User: My target is a STAS domain-containing protein from Pontibacter: MQAFLYVDLTSDTSFQQPVVEEVHKSLPSVSVLDIDARSDKLLQHYALRLLREAARAVVCIKAEEHTQDLGSLMPLLEELFQEGKQRLVLLQGQHPRLQRIFSARSHVAFKVVTEEEVVQEVKRYCGELS

My starting design is an 82-residue minibinder: QPAFSLSRAYLDEEELDRAARFLGKVDEEFYETFLRARERGDGRILRRMRHAAQRYFLAEAAGDDVDVRAMLDAVVEEYRRQ

Structure prediction before any mutation:
């Protein structure tokens, strides 16, 4: 099973998430889940289970420069720091702290992307027929 | 057993409408709240409602025993407090 996890840490409260919708529609074999900074522990638990069970996963963190406290995401970050996993971490936006955290870990596949690049990176990493 | 073989972890607006109708059989106020939030364009509450519906379907697929009414009521109460 291949997964895409979208983590929206911005103050954006819109219902529409065009990136997530495009992955959901164009990659039907990829399991898609979104969470945000207000997601409860149960939804975060399922996000962690999705990552742990996926053979390959892309995690896209959407953040802005002054995004709030990362403490609620520590279990997710700790999962993403593990070695020996086939995961790609994308940072969508400008967040110097998250960029430093992931850039400092050479074993983590990490890339800073624009919104327009996210779907292409998911297609490249997971493949349309994988 | 595949614990997370979910083709529908994410719900777009049409999928959420169908999910909210289904969940309205458990909690009628949940479906009524969805209709009000959609009419008002309240994206914040609609996202919260999508996540509640997704938690239900994820729990069902995993075979987890969760209090569905409590999950739905929490979102209804959040809408009422704003």
């Amino acid at each position: 099973m291949q997964a895409f996890l979208y983590v929206d840490l911005t103050s954006d409260t819109s219902f529409q998430q065009p990136v997530v919708e495009e992955v959901h529609k164009s990659l039907p074999s990829v399991s898609v889940l979104d969470i945000d900074a207000r997601s409860d522990k149960l939804l975060q638990h399922y996000a962690l289970r999705l990552l742990r069970e996926a053979a390959r996963a892309v995690v896209c963190i959407k953040a802005e420069e002054h995004t709030q406290d990362l403490g609620s995401l520590m279990p997710l970050l700790e999962e993403l720091f593990q070695e020996g996993k086939q995961r790609l971490v994308l940072l969508q936006g400008q967040h110097p702290r998250l960029q430093r955290i992931f850039s400092a870990r050479s074993h983590v596949a990490f890339k800073v992307v624009t919104e327009e690049e996210v779907v292409q990176e998911v297609k490249r990493y997971c493949g349309e027929l994988s | 057993q595949p614990a997370f073989s979910l083709s529908r972890a994410y719900l777009d607006e049409e999928e959420l409408d169908r999910a909210a109708r289904f969940l309205g059989k458990v909690d009628e106020e949940f479906y009524e709240t969805f209709l009000r939030a959609r009419e008002r364009g309240d994206g914040r509450i609609l996202r919260r409602m999508r996540h509640a519906a997704q938690r239900y379907f994820l729990a069902e697929a995993a075979g987890d025993d969760v209090d569905v009414r409590a999950m739905l009521d929490a979102v209804v109460e959040e809408y009422r407090r704003q």

Where does it sit?

Reply: It lies across the target's strand from Ser31 to Asp36, reaching the target's Phe15 loop and the helices bearing His24 and Tyr46. The binder uses mainly its N-terminal loop and its first and third helices. All structures and binding effects here are computed, not measured in a laboratory.

User: Does Asp12→Trp/Arg50→Met leave the binder's affinity intact?

Reply: No, predicted affinity drops sharply. Binder Asp12 has no stable contact, but Arg50, in helix 3, touches target Phe15, hydrogen-bonds to Gln17 and forms a salt bridge with Asp34. Methionine cannot replace those polar bonds, which may matter, but the variant has no reliable pose to inspect. The starting design remains the running best.

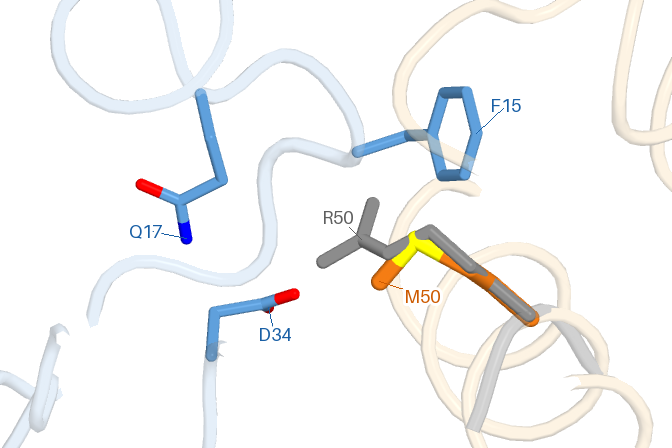
Arg50→Met near target Phe15, Gln17 and Asp34, with the old side chain gray, the new one orange and target residues blue. Here and below, any dashes link polar atoms that lie close in one sampled model; only those that persist from model to model count as bonds in the text.

User: Is binding diminished in the Ala9→Val/Arg47→Tyr variant?

Reply: Yes, predicted binding is diminished, so the pair is dropped. Binder Val9 rests against target Leu33, which alanine only grazes. In helix 3, Tyr47 contacts target Phe15 and Asp36 but gives up arginine's salt bridges to target Asp8 and Asp36. That acidic patch probably prefers a positive charge.

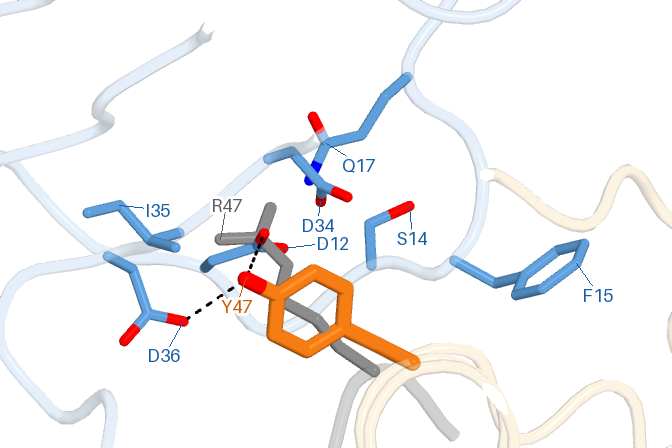
Arg47→Tyr near target Asp12, Phe15, Gln17 and Asp36.

User: Could Tyr10→Lys/Asp64→Met boost binding?

Reply: No, it is predicted to reduce binding greatly, and neither is kept. Binder Tyr10 lies against target Val20, Glu21, His24, Val32 and Asp34, while binder Asp64 bonds with target Tyr46 and Arg49. Losing either the ring or the charge from these loop positions could be responsible; the variant cannot be placed with confidence.

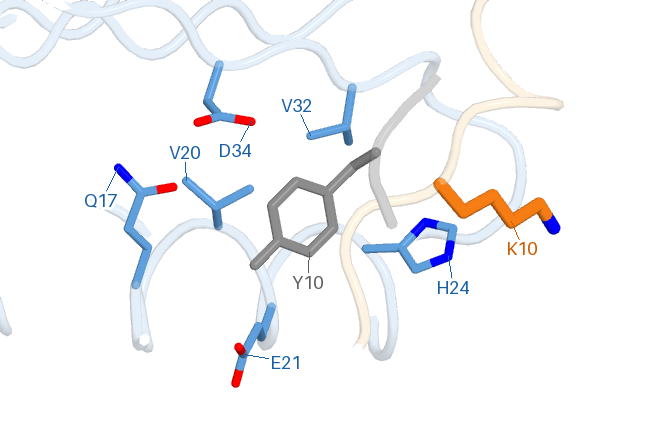
Tyr10→Lys near target Val20, Glu21, His24 and Val32.

User: Give me a call on Ser7→Leu/Arg44→Glu: keep, cut, or indifferent?

Reply: Keep; predicted binding improves, making this the running best. Binder Glu44, in helix 3, retains the backbone hydrogen bond with target Thr13 and adds a salt bridge to target Arg38. Binder Leu7 only brushes target Ser31. Removing a positive charge near that arginine may help, though the two substitutions are not separated.

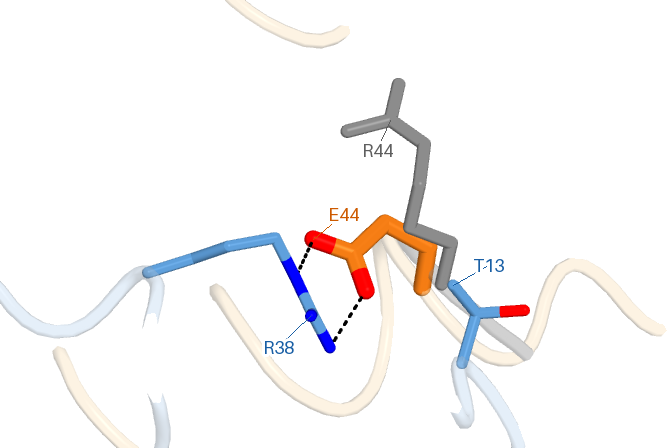
Arg44→Glu beside target Thr13 and Arg38.

User: Is Ala9→Pro/Ala62→Trp worth synthesizing for tighter binding?

Reply: Yes, likely worth it: predicted binding improves, and both join the running best. In helix 3, Ala62 hardly reaches the target, whereas Trp62 covers target Tyr46, Arg49, Leu50 and Glu53. Binder Pro9 extends its position's contact from target Leu33 to Ser31 and Val32. The aromatic ring plausibly fills unused space, and proline may steady the loop.

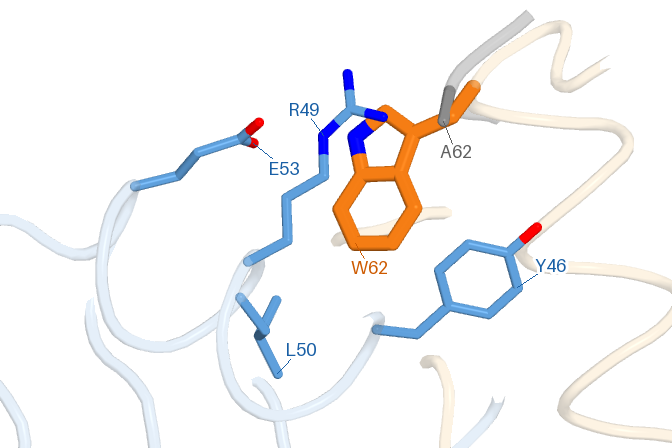
Ala62→Trp beside target Tyr46, Arg49, Leu50 and Glu53.

User: Does Arg50→Tyr/Glu78→Arg improve binding?

Reply: No, it makes modelled binding far worse and is discarded. Binder Tyr50 still touches target Phe15, but loses the bond to Gln17 and trades the Asp34 salt bridge for a hydrogen bond. Arg78, in binder helix 4, just grazes target Arg38. The missing charge at position 50 is a plausible cause.

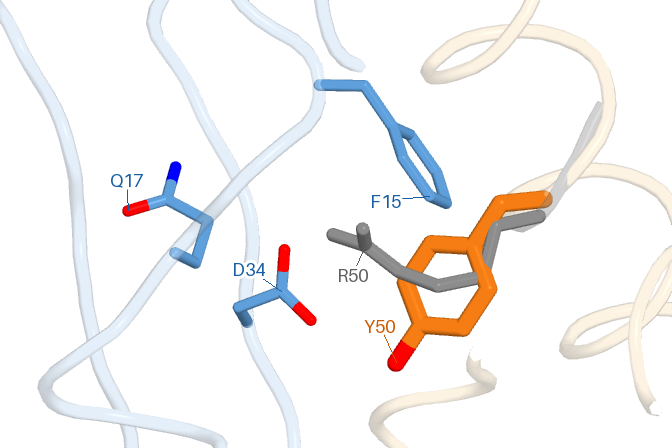
Arg50→Tyr beside target Phe15, Gln17 and Asp34.

User: Does Phe4→His/Arg55→Thr leave affinity intact?

Reply: Predicted affinity actually increases, and this becomes the running best. In helix 3, Thr55 gives up arginine's salt bridge to target Asp40 and sits against target Leu42 and Tyr46. Binder His4 only skims target Met1. Elsewhere, binder Gln54 gains a hydrogen bond to target Asp34, and binder Val66 meets target Leu42. A shorter residue at 55 may let its neighbours settle closer, though its effect is not isolated.

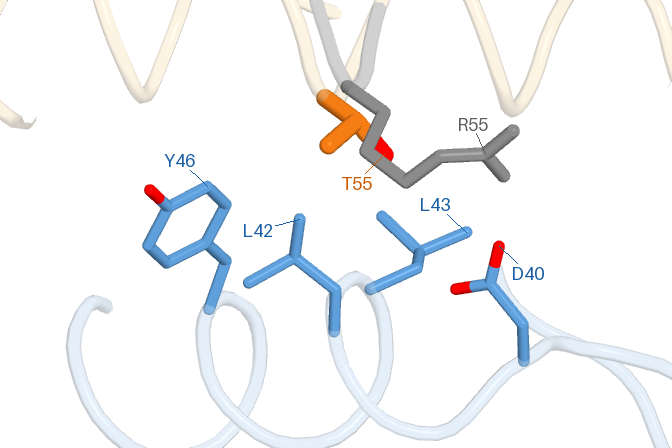
Arg55→Thr near target Asp40, Leu42, Leu43 and Tyr46.

User: Is binding diminished with Leu7→Ser/Asp42→Asn?

Reply: No, it is predicted to be about the same, so the running best stands. Binder Ser7 loses leucine's contact with target Met1 but keeps the backbone hydrogen bond to target Ser31, suggesting that this side chain matters little. Binder position 42 has no lasting contact either way.

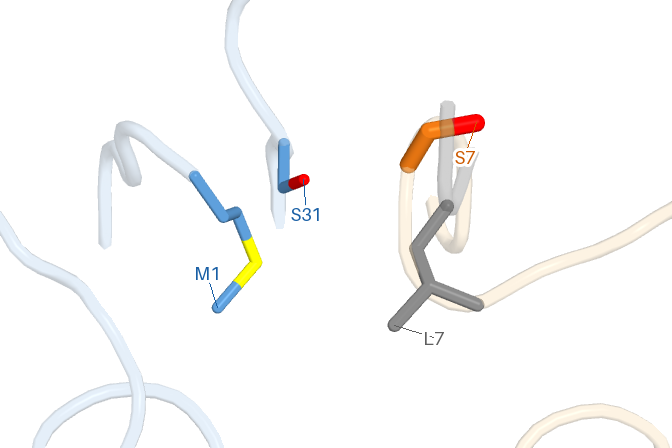
Leu7→Ser beside target Met1 and Ser31.

User: Could Leu58→Phe/Asp64→Phe strengthen binding?

Reply: No, it is expected to weaken binding severely, and both are dropped. Binder Phe58 touches target Leu33 and Tyr46, as leucine does. Binder Phe64 moves against target His45, losing aspartate's hydrogen bond to target Tyr46 and salt bridge with Arg49. Those losses may explain it, although crowding at 58 is also possible.

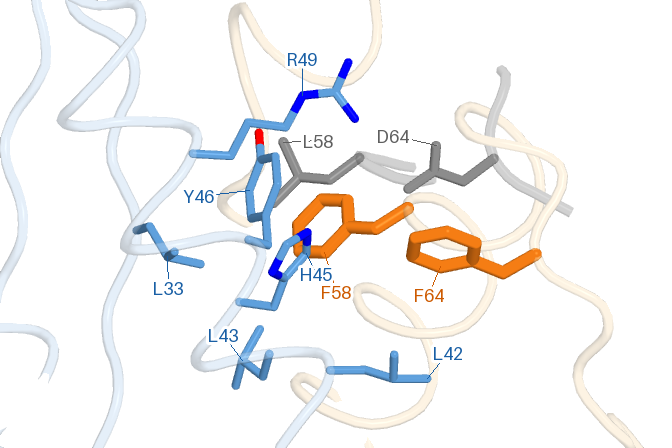
Leu58→Phe/Asp64→Phe near target Leu33, His45, Tyr46 and Arg49.

User: Keep, cut, or indifferent on Leu16→Val/Gln54→Met?

Reply: Cut; computed binding worsens greatly. Binder Met54 stays against target Leu33 but lacks glutamine's hydrogen bonds to the side chain and backbone of target Asp34. Val16, in helix 1, still touches target Phe15. Binder Leu7 and Arg8 also lose hydrogen bonds, so the disruption seems to extend beyond the substituted positions.

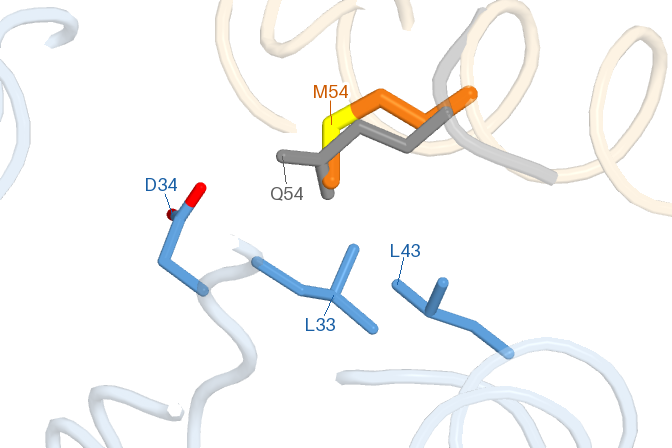
Gln54→Met near target Leu33, Asp34 and Leu43.

User: Is Glu44→Leu/Val66→Leu worth making if I want tighter binding?

Reply: Probably not; predicted binding looks unchanged, and the running best stays. Binder Leu44 keeps the backbone bond with target Thr13 and still touches Arg38, without the salt bridge. Binder Leu66 makes only glancing contact with target Leu42. The salt bridge therefore appears dispensable.

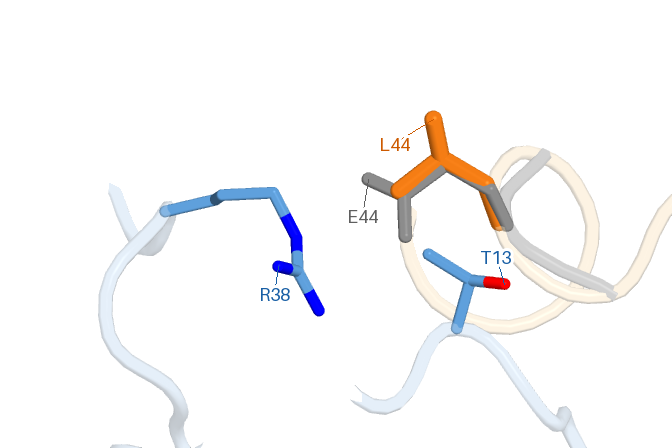
Glu44→Leu beside target Thr13 and Arg38.

User: Does His4→Tyr/Leu46→Val improve binding?

Reply: No, predicted binding is far worse, so neither carries forward. Binder Tyr4 makes no stable contact, and binder Val46 touches target Phe15 as leucine does, so local contacts leave the drop unexplained. In helix 1, however, Glu13 leaves target Phe15 and Glu15 loses its hydrogen bond to target His24, hinting at an indirect effect.

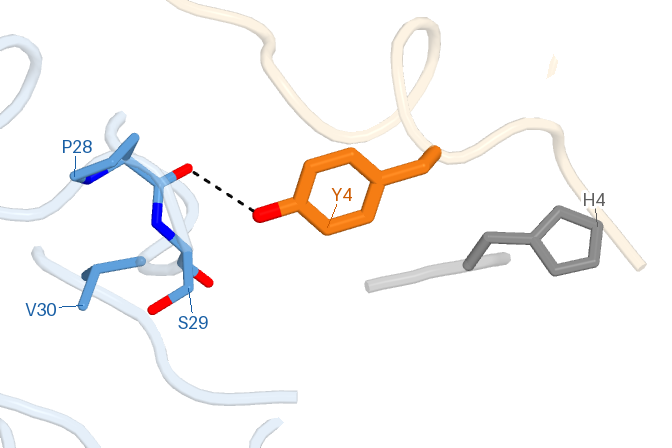
His4→Tyr near target Pro28, Ser29 and Val30, with the old binder overlaid on the new pose.

User: Does affinity stay intact with Asp12→Arg/Asp64→Trp?

Reply: No, predicted affinity drops steeply, and the pair is set aside. Binder Arg12 reaches target His24 and Pro28. Binder Trp64 covers target Tyr46, Arg49, Leu50 and Glu53 but loses aspartate's salt bridge. The pose shifts, and binder Leu7 and Arg8 lose hydrogen bonds. The new contacts apparently fail to compensate for those displaced.

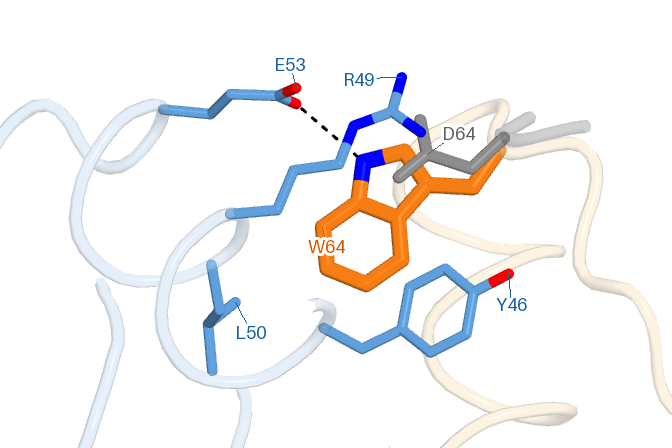
Asp64→Trp near target Tyr46, Arg49, Leu50 and Glu53, with the old binder overlaid on the new pose.

User: Is binding diminished in the Pro9→Leu/Arg50→Met variant?

Reply: Yes, greatly diminished in the prediction; the running best holds. Binder Leu9 loses proline's contacts with target Val32 and Leu33. Binder Met50 keeps only contact with target Phe15, without the bonds to Gln17 and Asp34. This again suggests that 50 needs a charged hydrogen-bond donor, though the loop change may contribute.

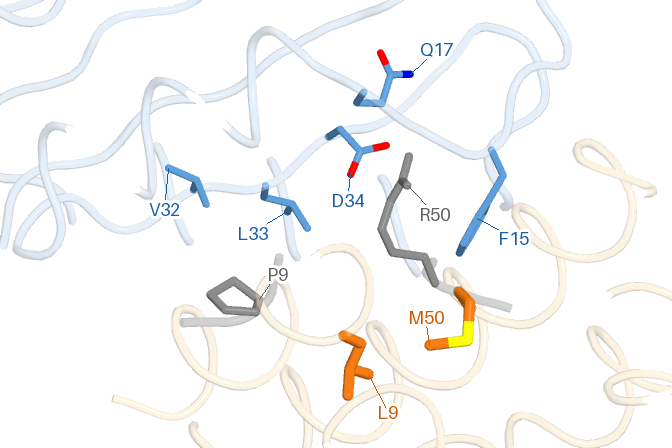
Pro9→Leu/Arg50→Met near target Phe15, Gln17, Val32, Leu33 and Asp34.

User: Could Leu7→Ser/Trp62→Phe boost binding?

Reply: No, predicted binding stays about level, so neither is adopted. Binder Phe62 still covers target Tyr46, Arg49 and Glu53, but loses the Leu50 contact and the hydrogen bond to Glu53. Binder Ser7 again preserves its backbone bond. A smaller aromatic ring seems sufficient at 62.

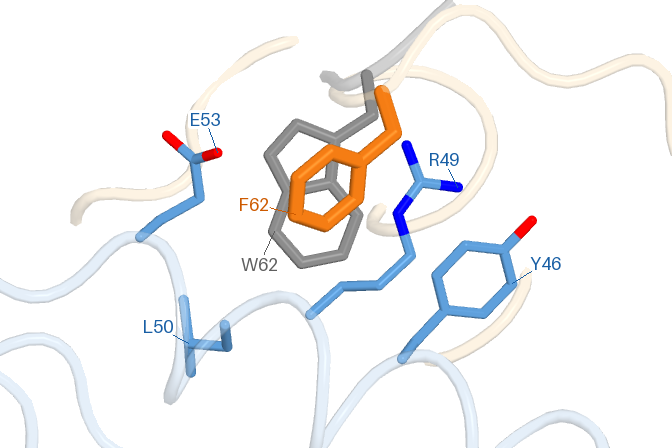
Trp62→Phe beside target Tyr46, Arg49, Leu50 and Glu53.

User: What is your call on Glu15→Arg/Leu46→Ile?

Reply: Cut; predicted binding worsens sharply. In helix 1, Arg15 loses glutamate's hydrogen bond and contact with target His24, and binder Arg8 loses its bonds to the same histidine. Binder Ile46 still meets target Phe15. Either the charge reversal or branching close to the backbone at 46 could disturb the fit.

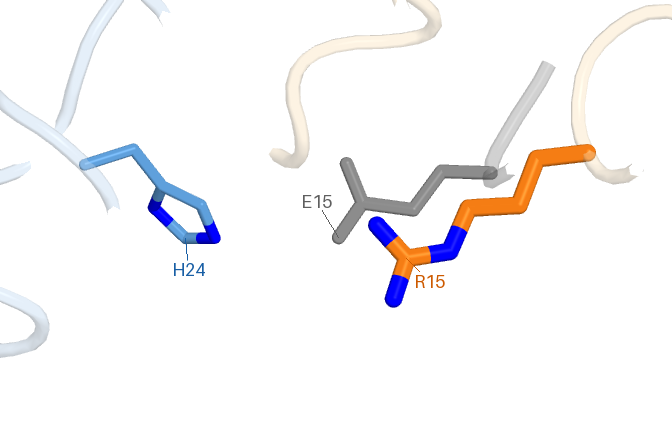
Glu15→Arg near target His24.

User: Is Tyr10→Ser/Arg50→Trp worth synthesizing for tighter binding?

Reply: No, it is predicted to bind far worse and is dropped. Binder Ser10 only grazes target Glu21, losing tyrosine's broad contact and backbone pairing with target Val32. Binder Trp50 touches target Phe15 without arginine's polar bonds. The pose shifts, perhaps because two anchors go together.

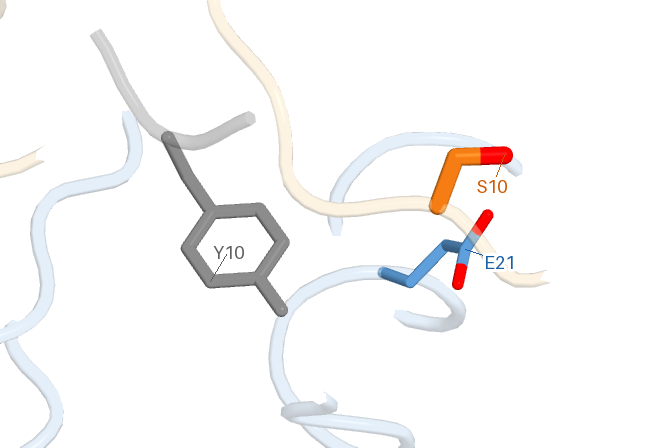
Tyr10→Ser near target Glu21, with the old binder overlaid on the new pose.

User: Does Glu15→Gln/Arg47→Asp improve binding?

Reply: No, it makes predicted binding worse and is not kept. Binder Gln15 retains a hydrogen bond to target His24. Binder Asp47 loses arginine's salt bridges with target Asp8, Asp12 and Asp36 and puts a negative charge near target Asp34 and Asp36. Attraction probably gives way to repulsion.

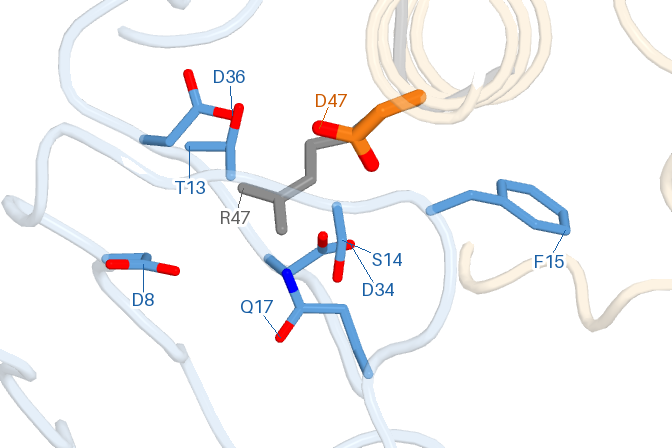
Arg47→Asp near target Asp8, Ser14, Phe15, Asp34 and Asp36.

User: Which design is best overall?

Reply: The one carrying Phe4→His/Ser7→Leu/Ala9→Pro/Arg44→Glu/Arg55→Thr/Ala62→Trp. It is predicted to bind far better than the start, with a confidently modelled interface.

Its sequence is: QPAHSLLRPYLDEEELDRAARFLGKVDEEFYETFLRARERGDGEILRRMRHAAQTYFLAEAWGDDVDVRAMLDAVVEEYRRQ

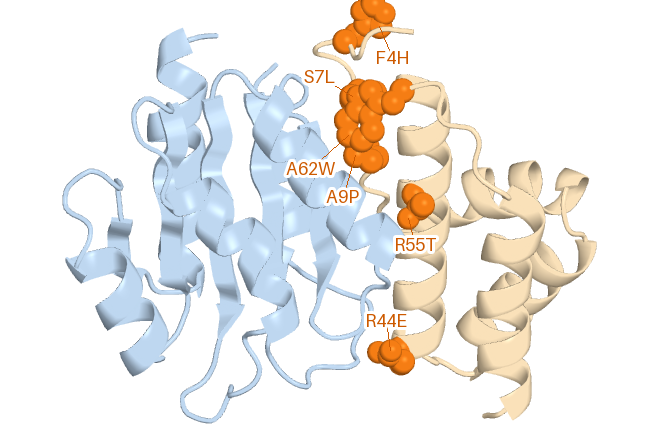
The final complex, with the target pale blue, the binder pale orange and side chains that differ from the start as orange spheres.

User: What does this target want from a binder?

Reply: The predictions favor a polar centre facing the target's aspartates: binder Arg47 for target Asp8, Asp12 and Asp36, and binder Arg50, His51 and Gln54 around target Asp34. On one side, they favor binder Pro9 and Tyr10 along the target strand, a hydrogen-bond partner at binder 15 for target His24, and binder Leu16 and Leu46 against target Phe15. On the other, around target Tyr46, they favor the binder's compact Thr55, Leu58, an aromatic ring at 62 and acidic Asp64. Binder positions 7 and 44 bond through their backbones and appear more tolerant.

The predictions argue against removing the binder's charges at 47, 50 or 64, losing the ring at 10, or placing valine or isoleucine at 46, even when contacts survive or new ones appear. Because every substitution comes paired with another, these preferences for individual positions remain inferences.